# Antibody Fv design against a Caulobacteraceae DUF2188 domain-containing protein

Target sequence: MQKLFEIVPRRGAWDVVHNHVGFRRYPEKREAIRVALLLGRMQLRLADEAEVVLRDGSGAPRARRHYSPDGGQGLQH

Starting Fv, with heavy (HC) and light (LC) chains each numbered sequentially: VH: QVQLVQSGAEVKKPGSSVKVSCKTSGGTFSYYIINWVRQAPGQGPEWMGRVLVILGSANYAQKFQGRITITADKSTSTAYMELSSLTSEDTAIYYCARIAFLGDNYNREYWGQGTLVTVSS VL: QSVLTQPPSASGTPGQRVTISCSGSSSNFGGIDINWYQHLPGTAPKLLMSSDGSRASGVPARFSGSKSGTSASLAISGLRSEDEADYYCASNDYFKETTVFGGGTKLTVL

Folding the sequences together gives this model.
């Protein structure tokens, strides 16, 4: 199953969101990014695909990273 | 208190490999990123790569991709950087540095003493 | 891929305010921050400004930094002879998990 993790700005902070449900809020953008990327990489240990999406204040995707267990295709480094 | 102690200086021949160790003390090793940076004579610092200790996952600068391996041993709180296919242009002081992965310690970086690697025939 | 451009040199007299610029060739909303390092010969680089914009531990308040997009500036007020050093900016791309150093600025205190 593909897991989706999103990093969204909200009220002067940054949320990591999973399956449209807020997972955790971080005061700093880099913290939210680091946690979301960690969660995405951990899905590979469960043999799941994952996608991590950074969104801006309008909701537009600004960056994506895909994790695939079948050879690490995409930006897993 | 917090210390990063690197292995001693090495003299290597072209075409060989070097493995530099970086033993850390203070804090919980798994909470950190270990950066590797080198500085050749007359040049500025050059980031080589890093390891995220909790996962053992590494990221490398493109220049070194294919001949660098960075690892972490949680049982000894030691990070390693191995660079293969050495040339004289790899002569440099090699540094490790510890940075918190998360939390309010972002304004603290701790650096090892440096390891001189000389590549000559 | 990203290139950080710094002026190769800067100078000032004691008591002056000097600034050192750092500019990137690319923009990434994904989490590029700029750190500043002081480098003295024979020592490891010393972090001056962390990636969250604050001064590193033990750095005097006369050092300050600003950032706009992929550009940053380090300011040194009340310049002292001991500030004569090489200064490097470094970009951290948290999404790509990579770091790039600038070419450096040699600061001379006249």
């Amino acid at each position: 199953m593909q897991k989706l993790f999103e990093i969204v700005p909200r009220r002067g902070a940054w949320d990591v969101v999973h399956n449209h449900v807020g997972f955790r809020r971080y005061p700093e953008k880099r913290e939210a990014i680091r946690v979301a990327l960690l969660l995405g990489r951990m899905q590979l240990r469960l043999a799941d695909e994952a996608e991590v999406v950074l969104r801006d204040g309008s909701g537009a995707p600004r960056a994506r990273r895909h994790y695939s267990p079948d050879g690490g295709q995409g930006l897993q480094h | 208190q917090v210390q990063l102690v690197q292995s001693g200086a090495e003299v290597k021949k072209p075409g060989s490999s070097v493995k530099v160790s970086c033993k850390t003390s203070g804090g919980t090793f798994s909470y950190y990123i270990i950066n590797w940076v080198r500085q050749a004579p007359g040049q500025g610092p050059e980031w080589m790569g890093r390891v995220l200790v909790i996962l053992g996952s590494a990221n490398y600068a493109q220049k070194f991709q294919g001949r660098i391996t960075i690892t972490a041993d949680k049982s000894t709180s030691t990070a390693y950087m191995e660079l293969s296919s050495l040339t004289s242009e790899d002569t440099a002081i090699y540094y490790c540095a510890r940075i918190a992965f998360l939390g309010d310690n972002y304004n603290r970086e701790y650096w090892g003493q440096g390891t001189l690697v000389t590549v000559s025939s | 891929q990203s290139v950080l451009t710094q002026p190769p040199s800067a100078s000032g007299t004691p008591g002056q305010r000097v600034t050192i610029s750092c500019s990137g060739s690319s923009s990434n909303f994904g989490g590029i921050d700029i750190n500043w390092y002081q480098h003295l010969p024979g020592t490891a680089p010393k972090l001056l400004m962390s990636s969250d914009g604050s001064r590193a531990s033990g750095v005097p308040a006369r050092f300050s930094g600003s950032k706009s997009g992929t550009s940053a500036s380090l300011a040194i007020s009340g310049l002292r002879s001991e500030d004569e050093a090489d200064y490097y900016c470094a970009s951290n791309d948290y999404f790509k998990e990579t770091t790039v150093f600038g070419g450096g600025t040699k600061l001379t205190v006249l």

All structures and effects on binding are computational predictions, not measurements.

## Step 1: LC F29S + LC Y94Q

Predicted binding is reduced relative to the starting design, which remains the current lead. LC F29 lies against target R62 and makes a backbone hydrogen bond to target K29, while LC Y94 covers target R30, I33 and R34. The variant has no reliable pose, so the cost of losing either ring is unclear.

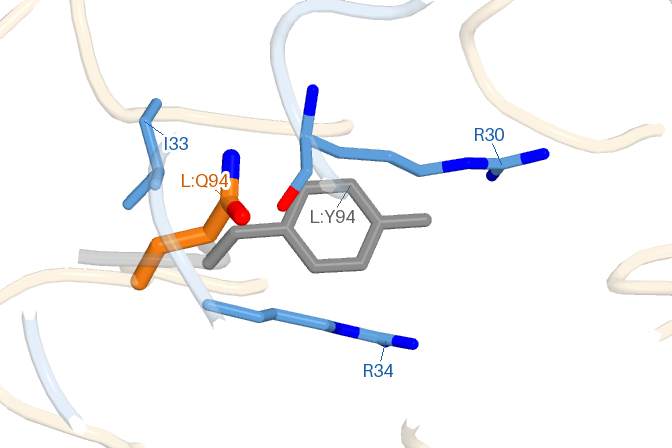
LC Y94Q, with the old side chain in gray, the new one in orange and target R30, I33 and R34 in blue. The close-ups each come from a single predicted structure, whose polar contacts are dashed; only those that persist from model to model count as bonds in the text.

## Step 2: HC G103A + LC G30T

Predicted affinity decreases sharply. HC G103 grazes target E31, and LC G30 sits near target K29, I33 and L54. The variant cannot be placed with confidence. Glycine may provide clearance or flexibility that one or both loops need.

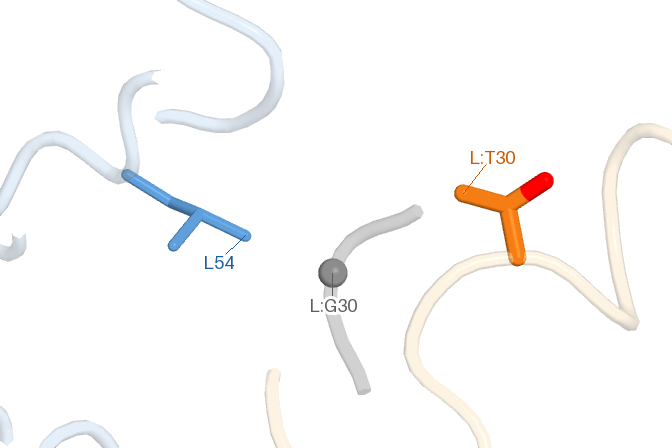
LC G30T, overlaid on the earlier pose beside target L54.

## Step 3: HC G103L + HC Y106K

This CDR-H3 pair is predicted to be strongly deleterious. HC Y106 rests on target R30, E31 and R34, so lysine would exchange an aromatic surface for a positive charge near arginines. Leucine may also crowd the glycine site, but there is no dependable pose to confirm either idea.

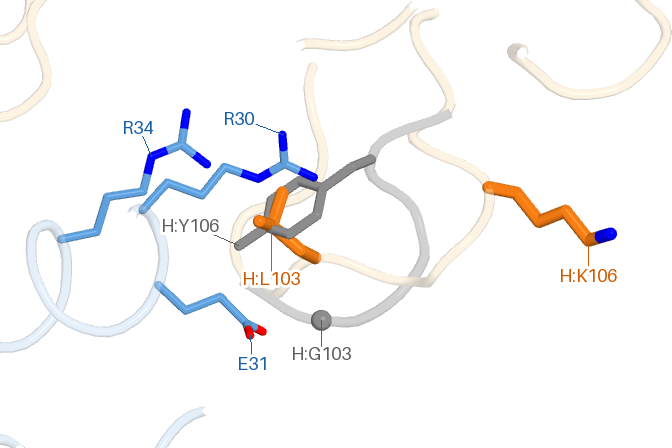
HC G103L + HC Y106K, overlaid on the earlier pose with target R30, E31 and R34.

## Step 4: LC N92E + LC K96R

Predicted affinity increases greatly, and this CDR-L3 variant becomes the current lead. LC N92 has no consistent partner, whereas LC E92 forms a salt bridge with target R34. LC K96 brushes target R65 and H77, and arginine keeps only the light contact with R65.

Elsewhere, LC F29 loosens from target R62, and LC D33 loses its salt bridge to target R30. The new charge pair probably outweighs these losses, although neither replacement is tested alone.

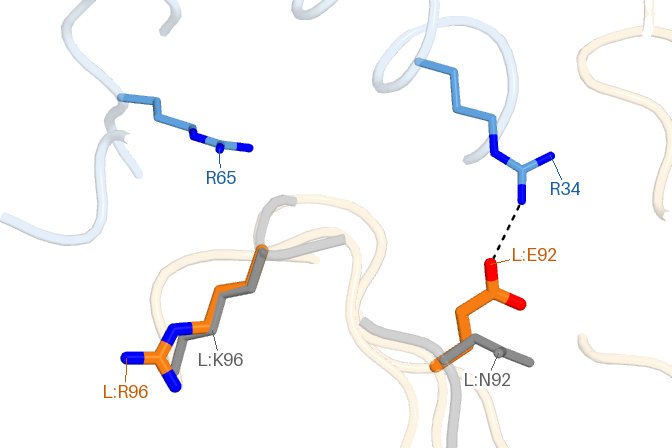
LC N92E + LC K96R with target R34 and R65.

## Step 5: HC S57T + LC F29S

Predicted binding is essentially unchanged, and neither replacement is kept. In CDR-H2, threonine turns a marginal contact with target R41 into packing. LC residue 29 only skims target R62 as either phenylalanine or serine, suggesting that its ring contributes little in the current lead.

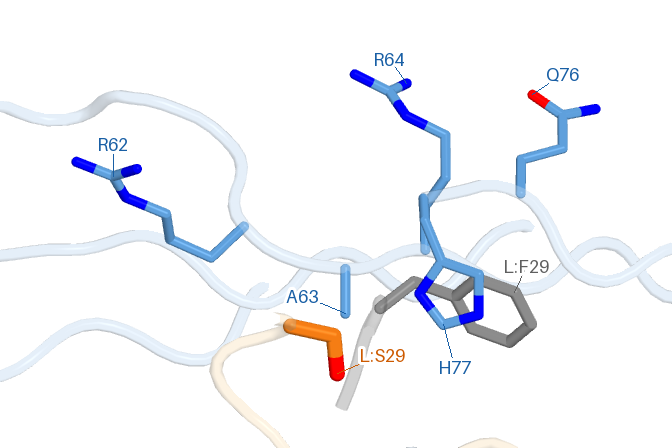
LC F29S near target R62, A63 and R64.

## Step 6: HC A100P + LC F29N + LC G31P

This combination is predicted to destabilize the complex and is dropped. HC P100 retains the backbone hydrogen bond to target R34, while LC N29 loses the faint contact with target R62. LC P31 presses against target K29, I33 and L54, which glycine only approaches. These contacts do not readily explain the decline, though proline may restrict either loop unfavorably.

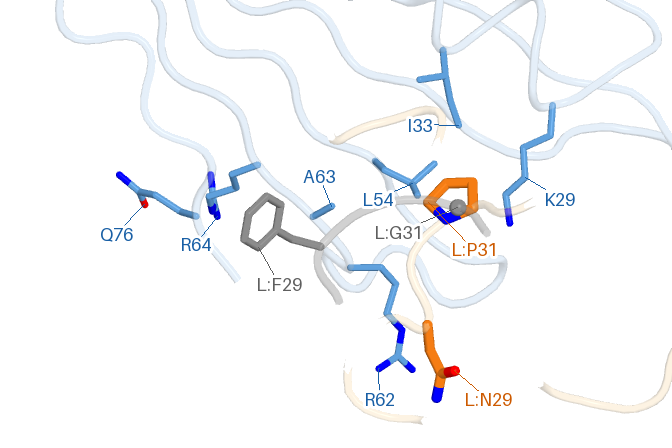
LC F29N + LC G31P near target K29, I33, L54 and R62.

## Step 7: HC N59E + LC Y94D

By the model, this variant is far less likely to bind. HC N59 sits at the fringe of target R41 and R65, and LC Y94 lies against target R30 and I33. Acids might seem suited to these arginines, yet no convincing pose emerges. Aspartate may be a poor substitute for a ring covering the nonpolar target I33.

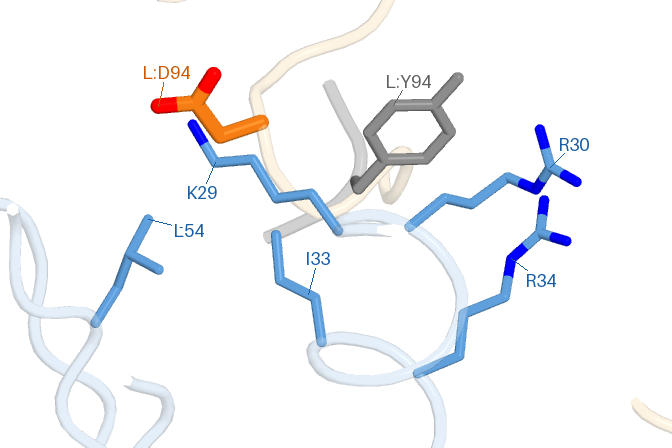
LC Y94D, overlaid on the earlier pose near target R30, I33 and R34.

## Step 8: LC F29I + LC G31M

Predicted binding is severely reduced. Both original CDR-L1 residues make only light contacts, LC F29 with target R62 and LC G31 with target K29, I33 and L54. The variant's placement is uncertain. Methionine may be too long for the space, or the branched isoleucine may distort the loop.

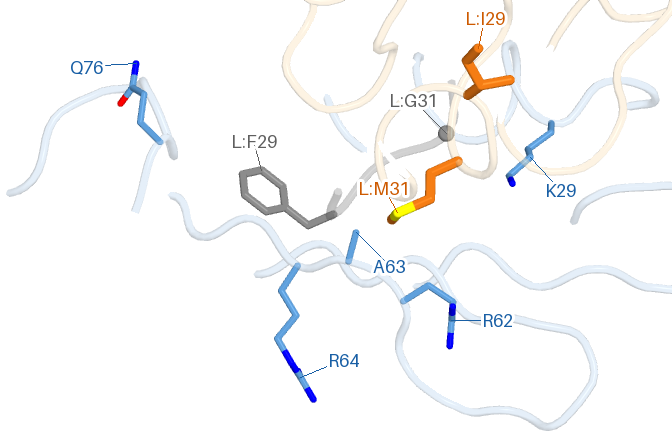
LC F29I + LC G31M, overlaid on the earlier pose near target K29 and R62.

## Step 9: HC I99E + LC Y94Q

Predicted affinity decreases steeply. HC I99 is just within reach of target R34, but with no trustworthy pose there is no evidence that glutamate gains a salt bridge. Glutamine at LC 94 may also weaken the nonpolar contact that tyrosine makes with target R30 and I33.

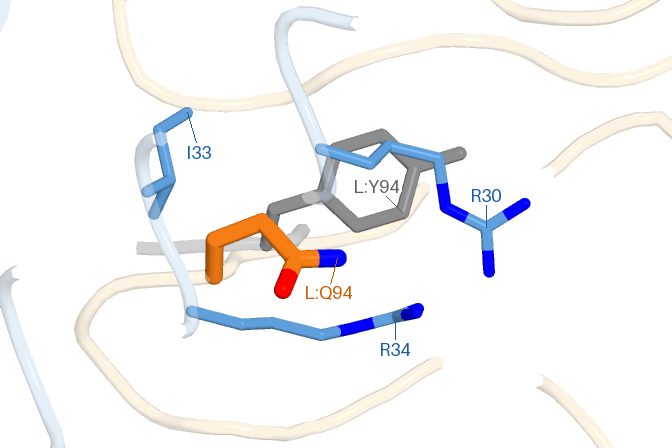
LC Y94Q with target R30, I33 and R34.

## Step 10: HC I54L + LC E92N

The pair is predicted to destabilize the complex greatly, leaving the step 4 design as the current lead. HC I54 only grazes target L38, whereas reverting LC E92 removes the charge that pairs with target R34. The new contacts are unresolved. Together with step 4, the result points to that salt bridge as important, though the leucine may share the cost.

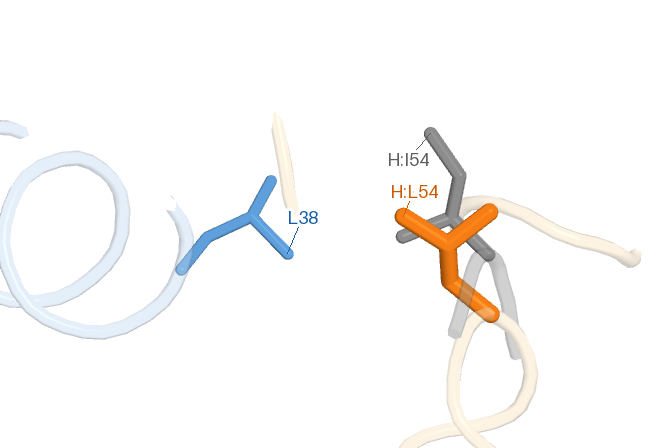
HC I54L beside target L38.

## Step 11: LC N28D + LC F29S + LC G31A

Predicted binding is improved, and all three CDR-L1 replacements are carried forward. LC D28 makes a backbone hydrogen bond to target R62, which asparagine merely brushes. LC S29 lightly contacts target L54 as well as R62, and LC A31 keeps glycine's loose contacts with target K29, I33 and L54. The hydrogen bond and an added negative charge near arginine plausibly help, but the individual effects are not separated.

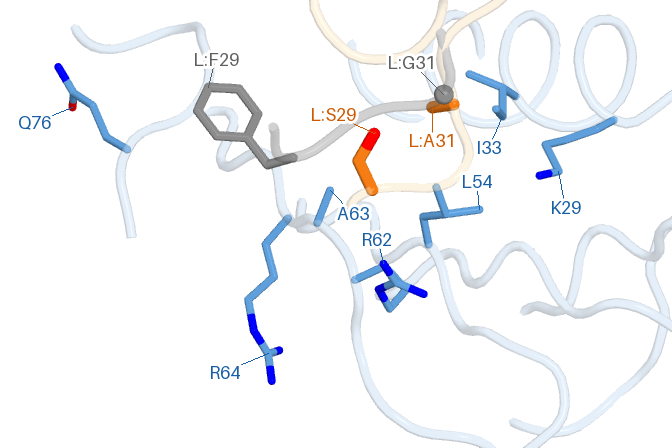
LC F29S + LC G31A near target K29, I33, L54 and R62.

## Step 12: HC G103I + LC Y94R + LC F95Y

These replacements are predicted to be highly deleterious. In the current lead, HC G103 makes backbone hydrogen bonds to target R30 and E31, and LC Y94 covers target R30, I33 and R34. LC F95 nestles against target strand residues V52, L54, A63, R64 and R65.

No reliable pose results. Bulk at the glycine, positive charge among arginines and a hydroxyl in a largely nonpolar site are all possible causes.

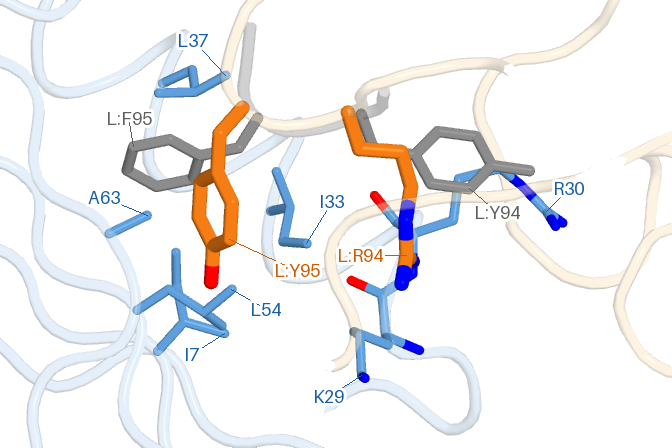
LC Y94R + LC F95Y, overlaid on the earlier pose near target R30, I33, L37 and L54.

## Step 13: LC S29L + LC Y94Q + LC F95Y

The model rates this variant much less likely to bind. Leucine enlarges a residue bordering target L54 and R62, while the other replacements add polarity where LC Y94 meets target I33 and LC F95 meets target V52 and L54. Disrupted hydrophobic packing is a plausible cause, though the new geometry is uncertain.

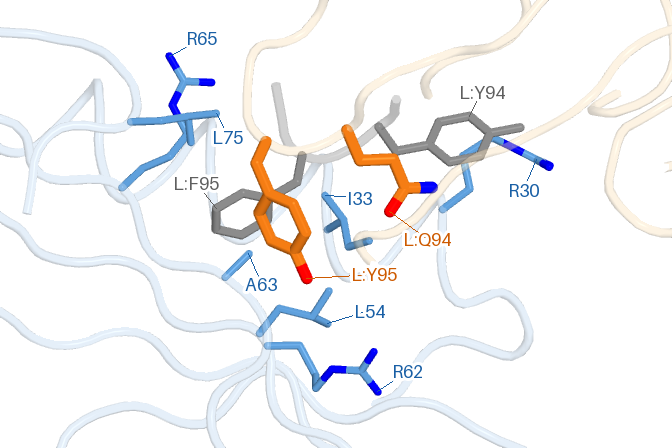
LC Y94Q + LC F95Y, overlaid on the earlier pose near target R30, I33, L54 and R65.

## Step 14: HC A100L + LC F95A

Predicted affinity decreases by a wide margin. HC A100 makes a backbone hydrogen bond to target R34, which a larger side chain might disturb. Alanine at LC 95 removes the ring lying against the target strands and probably leaves a gap. The variant cannot be positioned reliably, and the step 11 design remains the current lead.

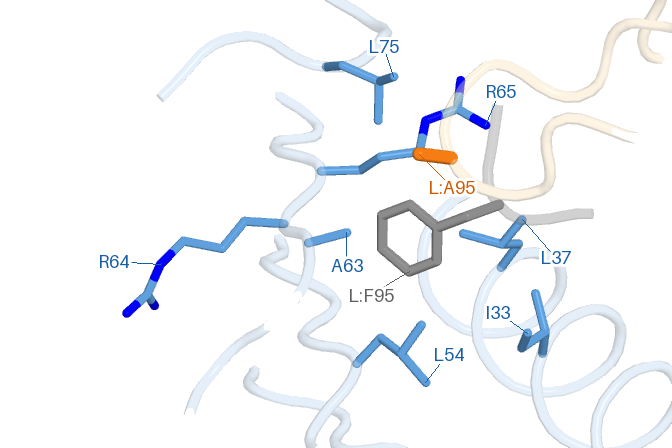
LC F95A, overlaid on the earlier pose near target L54, A63, R64 and R65.

## Step 15: HC L55Q + LC Y94L

This pair is predicted to be beneficial and joins the current lead. HC L55 contacts target L38, R41 and M42 and makes a backbone hydrogen bond to target R45. Glutamine keeps only the L38 and R41 packing, but adds hydrogen bonds to the target L38 backbone and to R41. Nearby, HC S57 also settles against target R41.

LC L94 retains tyrosine's contacts with target R30 and I33 while losing R34. A hydrophobic side chain thus appears sufficient there, and the new heavy-chain hydrogen bonds may contribute to the shared gain.

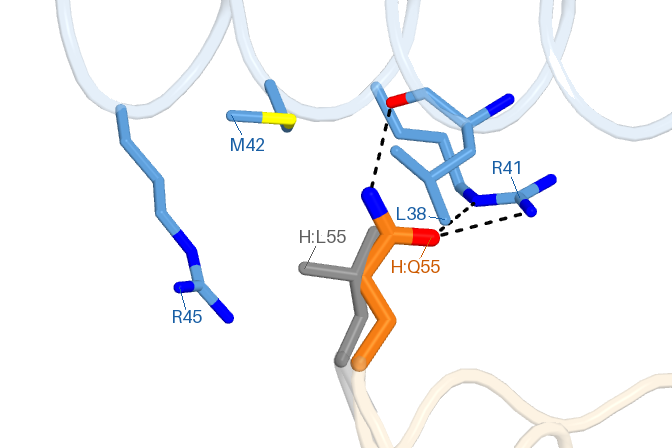
HC L55Q with target L38, R41, M42 and R45.

## Step 16: LC R96L + LC E97Y

Predicted binding is greatly reduced, and the pair is discarded. LC R96 rests on target L75, while LC E97 contacts target L37 and forms salt bridges with target R41 and R65. The variant lacks a dependable pose. Tyrosine cannot supply those charge pairs, which may be the main loss.

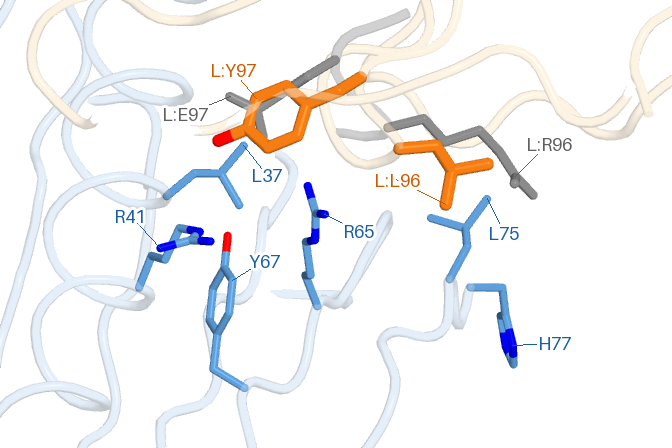
LC R96L + LC E97Y near target L37, R41, R65 and L75.

## Final design

The best design overall comes from step 15 and has much higher predicted affinity than the start. It carries HC L55Q + LC N28D + LC F29S + LC G31A + LC N92E + LC Y94L + LC K96R.

Final sequence: VH: QVQLVQSGAEVKKPGSSVKVSCKTSGGTFSYYIINWVRQAPGQGPEWMGRVLVIQGSANYAQKFQGRITITADKSTSTAYMELSSLTSEDTAIYYCARIAFLGDNYNREYWGQGTLVTVSS VL: QSVLTQPPSASGTPGQRVTISCSGSSSDSGAIDINWYQHLPGTAPKLLMSSDGSRASGVPARFSGSKSGTSASLAISGLRSEDEADYYCASEDLFRETTVFGGGTKLTVL

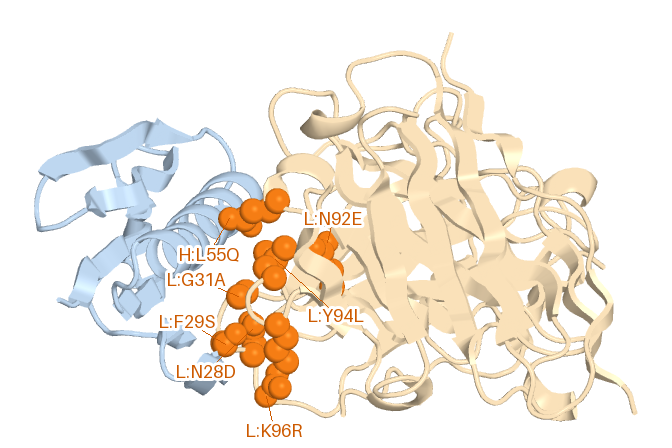
The final complex, with the target in pale blue, the binder in pale orange and side chains that differ from the start as orange spheres.

## What the predictions favor

The predictions favor precisely placed acids against this arginine-rich surface. In the confidently modelled final complex, LC E92 pairs with target R34, LC E97 with target R41 and R65, and LC D33 once more with target R30.

Hydrophobic packing centers on LC F95, which spans the target's helix and strands, supported by leucine or tyrosine at LC 94. HC F101, L102 and Y106 cover the helix. HC Q55 offers a hydrogen-bonding side chain, and HC A100, HC G103, LC D28 and LC G30 add backbone hydrogen bonds.

Because every replacement is tested in combination, the cautions are tentative. The predictions favor glycine at HC 103 and LC 30, alanine at HC 100 and glycine or alanine at LC 31. They disfavor glutamine or charged residues at LC 94, tyrosine or alanine at LC 95, and loss of the acids at LC 92 and LC 97.